# Fitting a minibinder to a Klebsiella glycosyltransferase

A site that mixes aromatic rings, charged side chains and exposed backbone poses a chemical problem: a binder has to cover the greasy parts while replacing the hydrogen bonds that polar groups otherwise make with water. Here an 88-residue minibinder faces such a site on a glycosyltransferase family 2 protein from Klebsiella.

Target: MSVSIIIPVYNVSSYLEEAINSVLEQISKNDEIIIVNDGSTDDSGEKIDCLYSNHPNVIIIHTTNYGLGGARNNGLKHATKEFVYYFDSDDILSPGLIESFYGFVE

Starting binder: MSKLERLYELLSKVIDGEVGEEDEGKRKELFRRYLSQLGGIIRKPKITIEDVKKIKNEEDREKAVEKLIEENAVITKEDFKKLLKKLQ

This is the structural model for those sequences.
């Protein structure tokens, strides 16, 4: 079982590191994170590249601004896993969440 | 045991390890938070982006994503209602 976690980003430089790191702490080798920078006007795009461009499970997509629905759709284009998780870039993933989900669907 | 009962027990174990049984208010808050996050996990939609890209209005694109989430939900709205009743 594997999940593509889609994280839309738009002008959330202050929140994105804590949010994305909470997801990275829970994924396995078979999971993927798709970060969609939806045309941010702050330094969110540079920060994502600096922090995550070398991570083997992270795919970074930079686009012009399409809004939340457009960013989610753009992320879906790149999703390759059985499940998709639309995760907000200003949220913190609750501990054990992904494991609990896999236990539920097993 | 039903899948919903199993999920309730799995979440209860995680949350009990976090707050203990004595803080019922905090326990209910965390349970709702976990359920909200689990609702964001769906089966990968079978429709392509091409089917949705004719939608030019942002609000309509958001509604299309909400529909994809509902149509591909692993934990349905009815499932959430049943789980929330157990919190009473």
């Amino acid at each position: 079982m594997s999940v593509s976690i889609i994280i839309p980003v738009y002008n959330v430089s202050s929140y994105l590191e804590e949010a994305i790191n909470s997801v990275l702490e829970q994924i396995s080798k078979n999971d993927e994170i798709i970060i969609v920078n939806d045309g941010s006007t702050d330094d969110s795009g540079e920060k994502i590249d600096c922090l995550y461009s070398n991570h083997p499970n992270v795919i970074i997509i930079h686009t012009t601004n399409y809004g939340l629905g457009g960013a989610r759709n753009n992320g879906l284009k790149h999703a390759t896993k059985e499940f998709v998780y639309y995760f907000d870039s200003d949220d913190i993933l609750s501990p054990g969440l992904i494991e609990s989900f896999y236990g539920f669907v097993e | 045991m039903s899948k919903l009962e199993r999920l309730y027990e799995l979440l209860s174990k995680v949350i009990d390890g976090e707050v203990g049984e004595e803080d019922e208010g905090k326990r209910k808050e965390l349970f709702r938070r976990y359920l909200s996050q689990l609702g964001g996990i769906i089966r990968k939609p079978k429709i392509t982006i091409e089917d949705v890209k004719k939608i030019k209005n942002e609000e309509d694109r958001e509604k299309a994503v909400e529909k994809l989430i509902e149509e591909n939900a692993v934990i349905t709205k009815e499932d959430f209602k049943k789980l929330l009743k157990k919190l009473q």

All structures and effects on binding are computed predictions, not measurements. Each round mutates the working design, meaning the best binder so far.

## The strand and the aromatic patch

Round 1 changes leucine 11 to methionine, isoleucine 42 to valine, valine 74 to isoleucine and isoleucine 75 to leucine. Together they make the binder less sticky in the prediction, and are dropped. In the binder's strand, Val42 keeps the backbone hydrogen bond to target Val84 but stops packing against it. Loop residues 74 and 75 keep their aromatic partners, while Met11 has no stable contact. The smaller strand residue may matter, though its effect is not isolated.

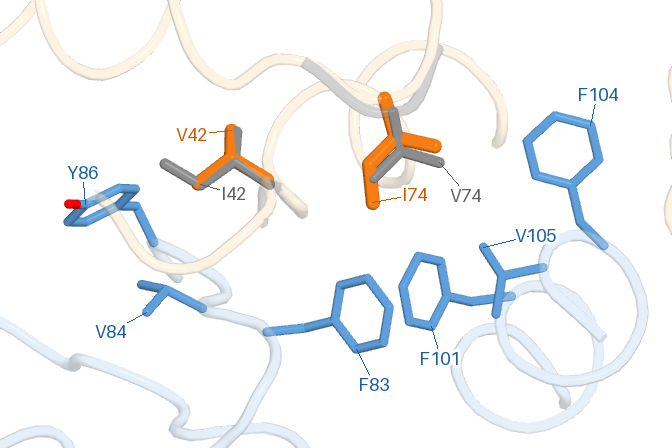
Valine 74 to isoleucine and isoleucine 42 to valine near target Phe83, Val84, Phe101 and Phe104, with old side chains gray, new ones orange and target residues blue. Only one of the repeated predictions is pictured each time, with dashes for its possible hydrogen bonds; a bond that most other predictions lack is treated as absent in the text.

## Helices 3 and 4

Round 2 changes valine 52 to leucine in helix 3. For predicted binding, this is neither a gain nor a loss. Leucine rests against target Asn73, which valine only grazes, but that extra reach appears to buy little. Valine stays.

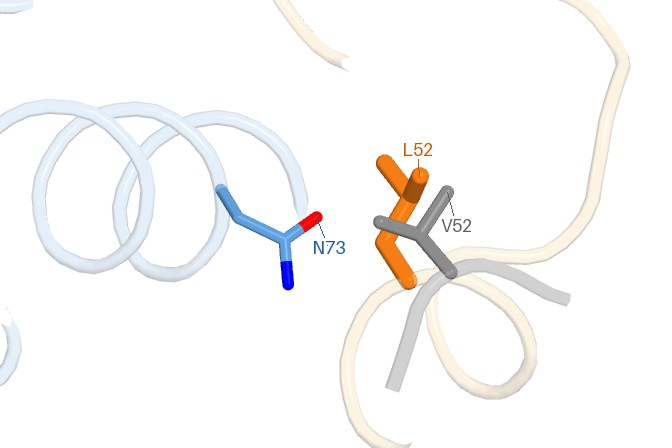
Valine 52 to leucine beside target Asn73.

Round 3 changes lysine 53 to aspartate and glutamate 62 to aspartate. The complex is predicted to hold together more tightly, and this becomes the working design. Where lysine had no lasting partner, Asp53 in helix 3 forms a salt bridge with target Lys77 and a hydrogen bond with target Asn73. In helix 4, the shorter Asp62 hydrogen-bonds to the backbone of target Gly69. Either the matched charges or the backbone bond could explain the gain.

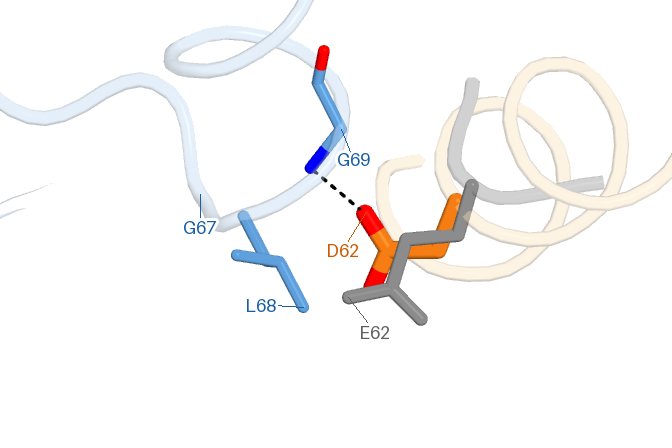
Glutamate 62 to aspartate beside target Gly67, Leu68 and Gly69.

## Helix 1 and the end of helix 2

Round 4 changes glycine 40 to glutamine and lysine 56 to glutamine. Predicted affinity stays level with the working design, so neither is kept. Gln40, ending helix 2, retains the backbone bond to target Tyr86 and adds packing against target Tyr85. Binder Gln37 loses its backbone bond to that same Tyr85, perhaps an even trade. Loop position 56 makes no stable contact either way.

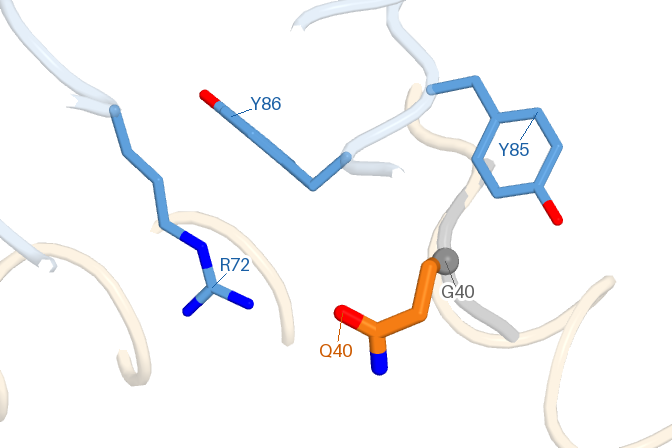
Glycine 40 to glutamine near target Arg72, Tyr85 and Tyr86.

Round 5 tests valine 14 to leucine with valine 52 to leucine. The modelled binder performs like the working design, which stands. Leu14 in helix 1 reaches target Gly96, and position 52 meets target Asn73 with either side chain. Binder Leu10 and Tyr34 lose some packing, possibly offsetting the addition.

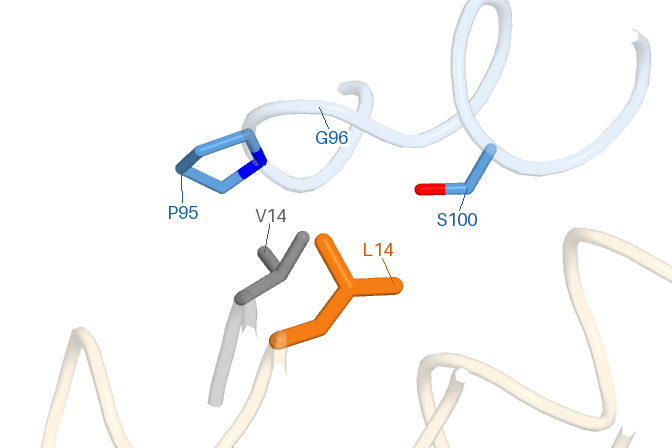
Valine 14 to leucine near target Pro95, Gly96 and Ser100.

Round 6 combines valine 14 to leucine, glycine 17 to glutamate, glycine 40 to glutamine and valine 52 to leucine. Their computed effect is to strengthen binding, and all four carry forward. Leu14, Gln40 and Leu52 meet target Gly96, Tyr85 and Asn73, as they did in the neutral rounds. The newcomer, Glu17, has no stable target contact. Replacing a flexible glycine may steady helix 1, or small effects may add up; the contacts cannot settle it.

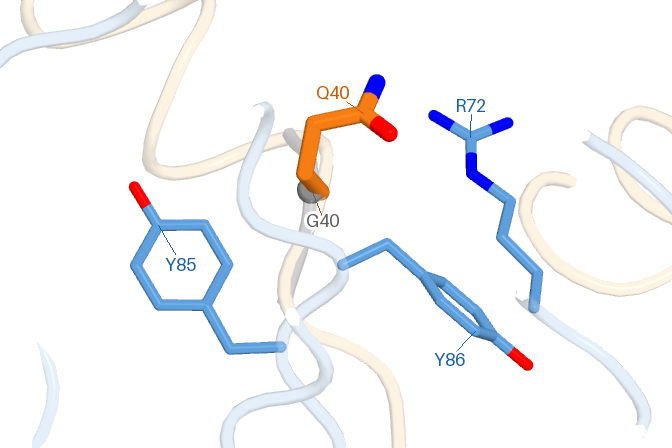
Glycine 40 to glutamine with target Arg72, Tyr85 and Tyr86.

## Charged side chains around the site

Round 7 changes arginine 43 to lysine and glutamate 58 to aspartate. The binder is predicted to be no more or less sticky, and both are set aside. Each keeps its charge but shortens, largely withdrawing strand position 43 from target Phe83 and helix 4 position 58 from target Gly67. Those contacts seem dispensable.

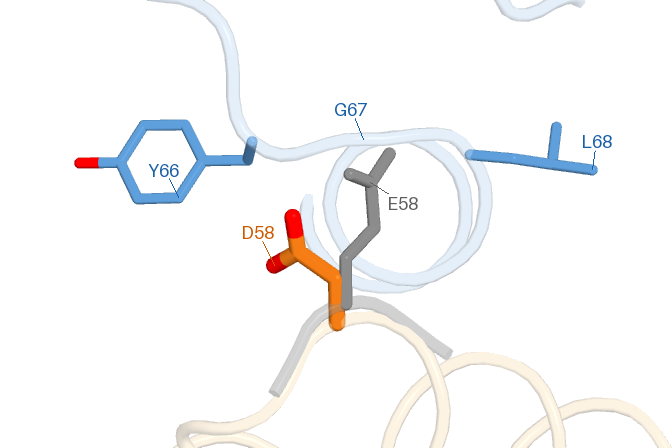
Glutamate 58 to aspartate near target Tyr66, Gly67 and Leu68.

Round 8 tries lysine 56 to glutamine alone. Expected binding neither improves nor slips, and lysine stays. Neither side chain engages the target from this loop, which may be why removing the charge matters so little.

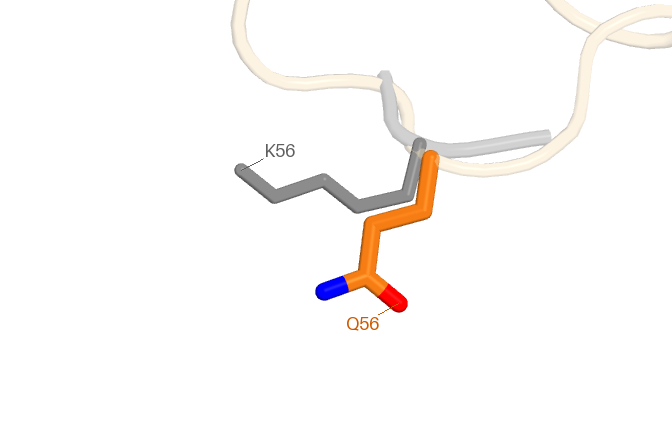
Lysine 56 to glutamine, with no target residue near enough to draw.

Round 9 changes arginine 33 to methionine in helix 2. The modelled complex is about as tight as before, and arginine remains. Methionine gives up a salt bridge to target Asp91 and a hydrogen bond to the backbone of target Ile92. Such bonds may barely repay the cost of taking a charge out of water.

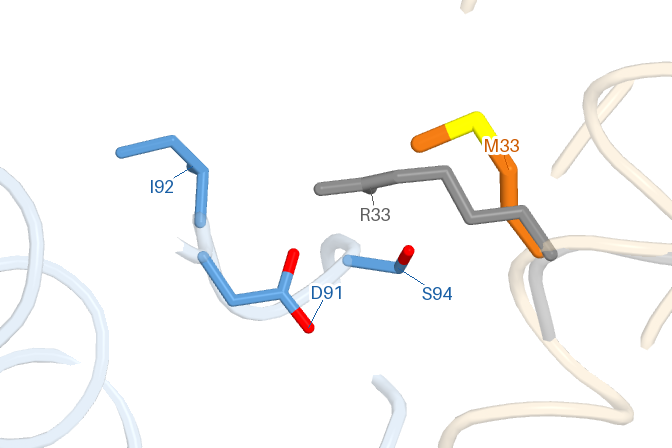
Arginine 33 to methionine near target Asp91, Ile92 and Ser94.

## Helix 2 and the other helical faces

Round 10 changes glutamine 37 to isoleucine and valine 65 to histidine. Against the working design, predicted affinity falls, and the pair is rejected. Gln37 hydrogen-bonds to target Asp91 and Ser94 and to the backbone of that loop. Isoleucine packs against target Tyr85 and Leu97 but cannot replace those bonds, and binder Arg33 also loses bonds to the loop. His65 in helix 4 gains hydrogen bonds to target Gly69, Asn73 and Tyr86. Losing the glutamine network is a plausible cause, though histidine's bulk could contribute.

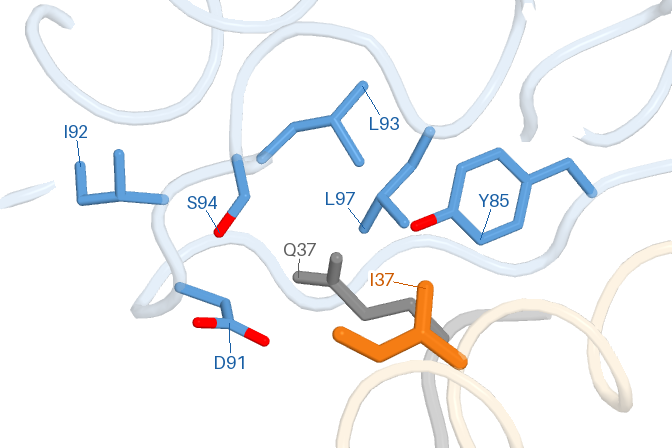
Glutamine 37 to isoleucine among target Tyr85, Asp91, Ser94 and Leu97.

Round 11 tests leucine 7 to isoleucine and leucine 38 to methionine. The variant is predicted to match the working design and is not adopted. Ile7 still lies against target Phe104, while Met38 keeps target Leu97 and Phe101 and adds Ser100. This greasy surface seems to accept similar hydrophobic shapes.

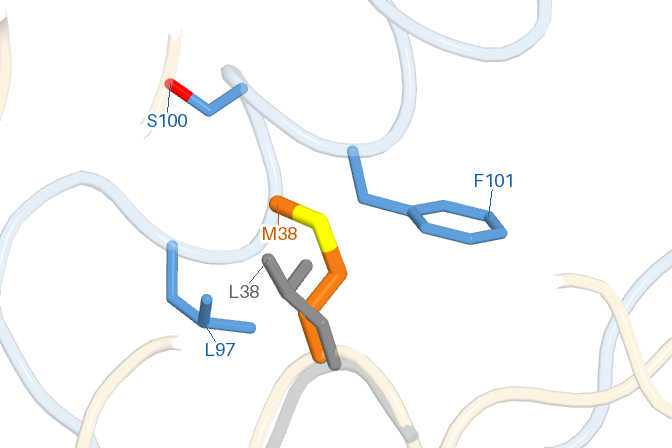
Leucine 38 to methionine beside target Leu97, Ser100 and Phe101.

## Around the loop between helices 3 and 4

Round 12 changes asparagine 57 to serine. The predicted result is stronger binding, and serine joins the working design. Neither residue contacts the target consistently, so the effect is probably indirect, perhaps through the loop's shape. Binder Leu52 now also meets target Leu76 and Lys77, and binder Arg61 leans on target Tyr66. In exchange, binder Ile49 leaves target Leu76, and Asp53 loses its bond to target Asn73.

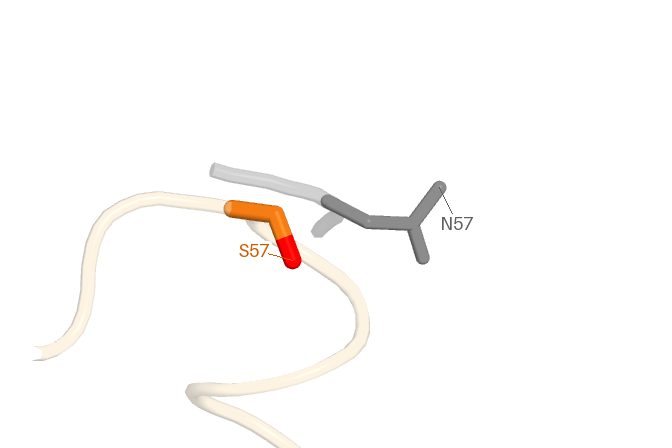
Asparagine 57 to serine, with no target residue within drawing range.

Round 13 changes leucine 4 to phenylalanine, leucine 14 to phenylalanine, aspartate 53 to histidine and arginine 61 to tyrosine. The modelled binder becomes less sticky, so none is retained. The phenylalanines keep or extend helix 1's packing. However, His53 offers target Lys77 a hydrogen bond in place of a salt bridge, and Tyr61 lacks arginine's bond to the backbone of target Tyr66. These polar losses may outweigh the added aromatic surface.

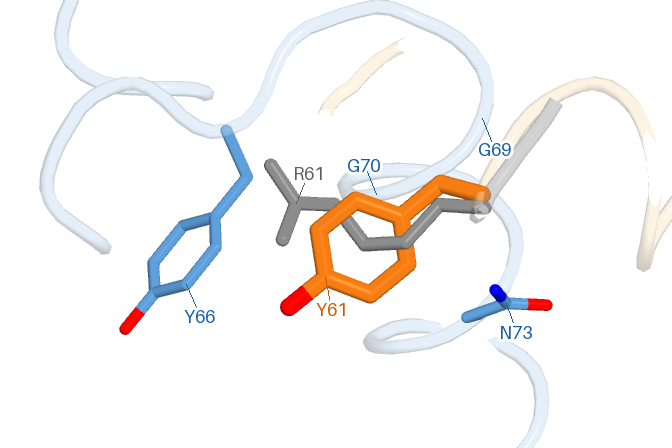
Arginine 61 to tyrosine near target Tyr66, Gly69, Gly70 and Asn73.

## The strand and its flanking helices

Round 14 changes glutamine 37 to aspartate and arginine 43 to glutamate. In predicted binding this is a step backward, and both are discarded. Asp37 loses glutamine's hydrogen bonds and puts a negative charge beside target Asp91, whereas Glu43 still rests on target Phe83. As in round 10, the lost network is a likely culprit, here with repulsion added, though neither round isolates it.

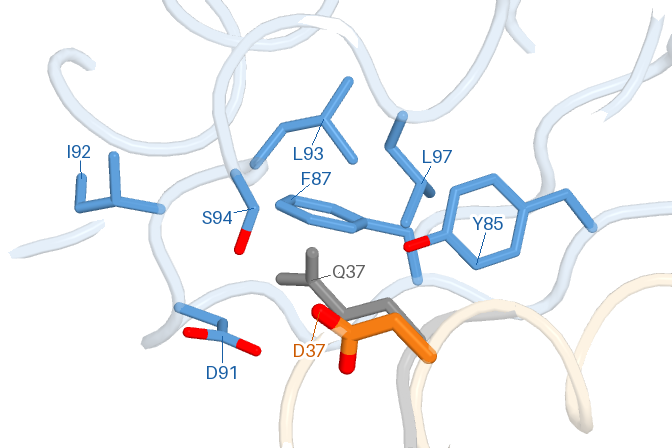
Glutamine 37 to aspartate among target Tyr85, Asp91, Ser94 and Leu97.

Round 15 changes leucine 7 to lysine, arginine 43 to leucine, isoleucine 47 to lysine and isoleucine 69 to valine. The complex is predicted to be far less tight, and the working design stands. Each position keeps its target neighbor (Phe104, Phe83, a glancing Leu76 and Tyr86, respectively), so the contacts do not readily explain so large a drop. Lys7 does put charge against an aromatic ring, and helix 1's packing shifts around it. Lys47 and the smaller Val69 might also weaken hydrophobic packing.

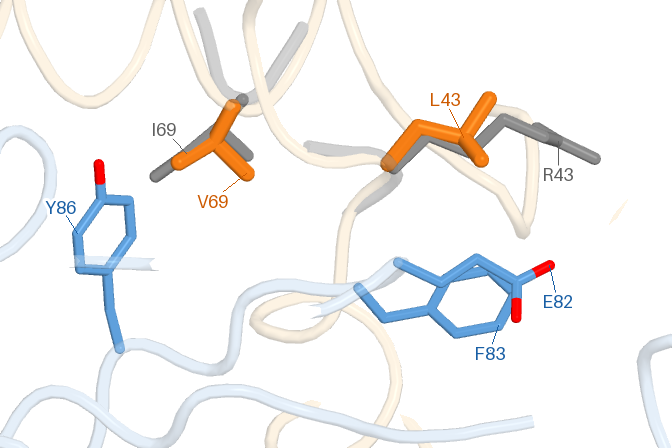
Arginine 43 to leucine and isoleucine 69 to valine near target Glu82, Phe83 and Tyr86.

Round 16 changes leucine 10 to arginine, glutamate 18 to glutamine, leucine 35 to isoleucine and isoleucine 49 to glutamine. Computed affinity stays at the working design's level, and none carries forward. Positions 10, 18 and 49 still touch target Ser100, Pro95 and Lys77, while 35 has no stable contact. These spots may be exposed enough to tolerate varied chemistry.

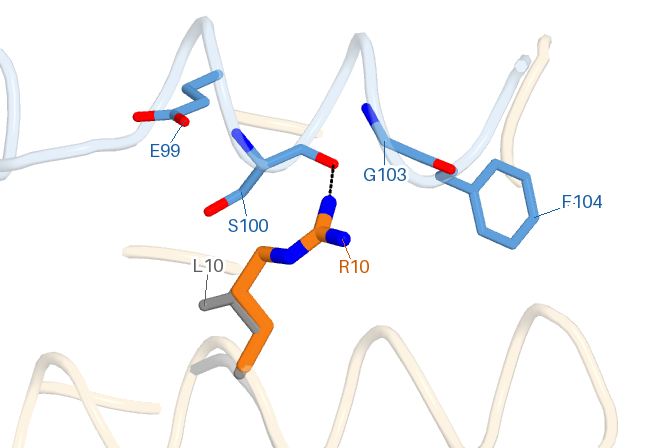
Leucine 10 to arginine near target Glu99, Ser100, Gly103 and Phe104.

## What this target wants

The best design comes from round 12 and also carries the mutations of rounds 3 and 6. It is predicted to bind far better than the start, with a confidently modelled interface.

Final binder: MSKLERLYELLSKLIDEEVGEEDEGKRKELFRRYLSQLGQIIRKPKITIEDLDKIKSEEDRDKAVEKLIEENAVITKEDFKKLLKKLQ

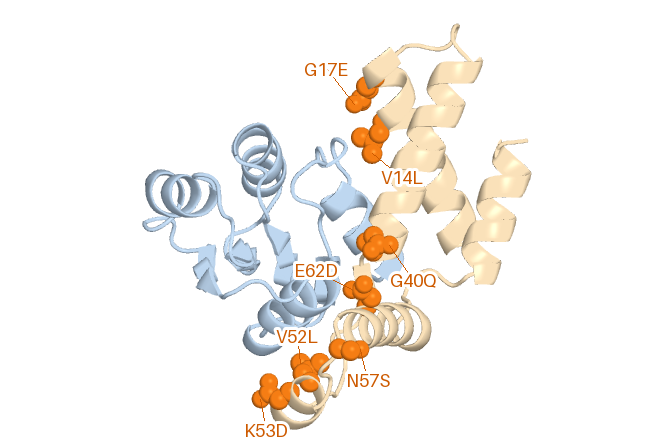
The final complex, with the target pale blue, the binder pale orange and side chains that differ from the start as orange spheres.

The predictions favor a binder whose backbone at positions 40, 42 and 44 pairs with target Tyr86, Val84 and Glu82. Around that pairing, hydrophobic side chains at binder positions 7, 38, 41, 74 and 75 cover target Phe83, Tyr85, Leu97, Phe101 and Phe104, while binder Val65 and Ile69 cover target Tyr86.

Among polar residues, they favor glutamine at 37 for the target's Asp91 loop, aspartate at 53 opposite target Lys77, and Arg61 and Asp62 for the target's exposed backbone. Serine at 57 is the only gain traced to a single mutation; Leu14, Glu17, Gln40 and Leu52 are favored as a group.

The cautions all come from combined mutations. The predictions argue against a greasy or acidic residue at binder position 37, lysine at 7 or 47, trimming isoleucine 42 or 69, and trading the charges at 53 and 61 for rings.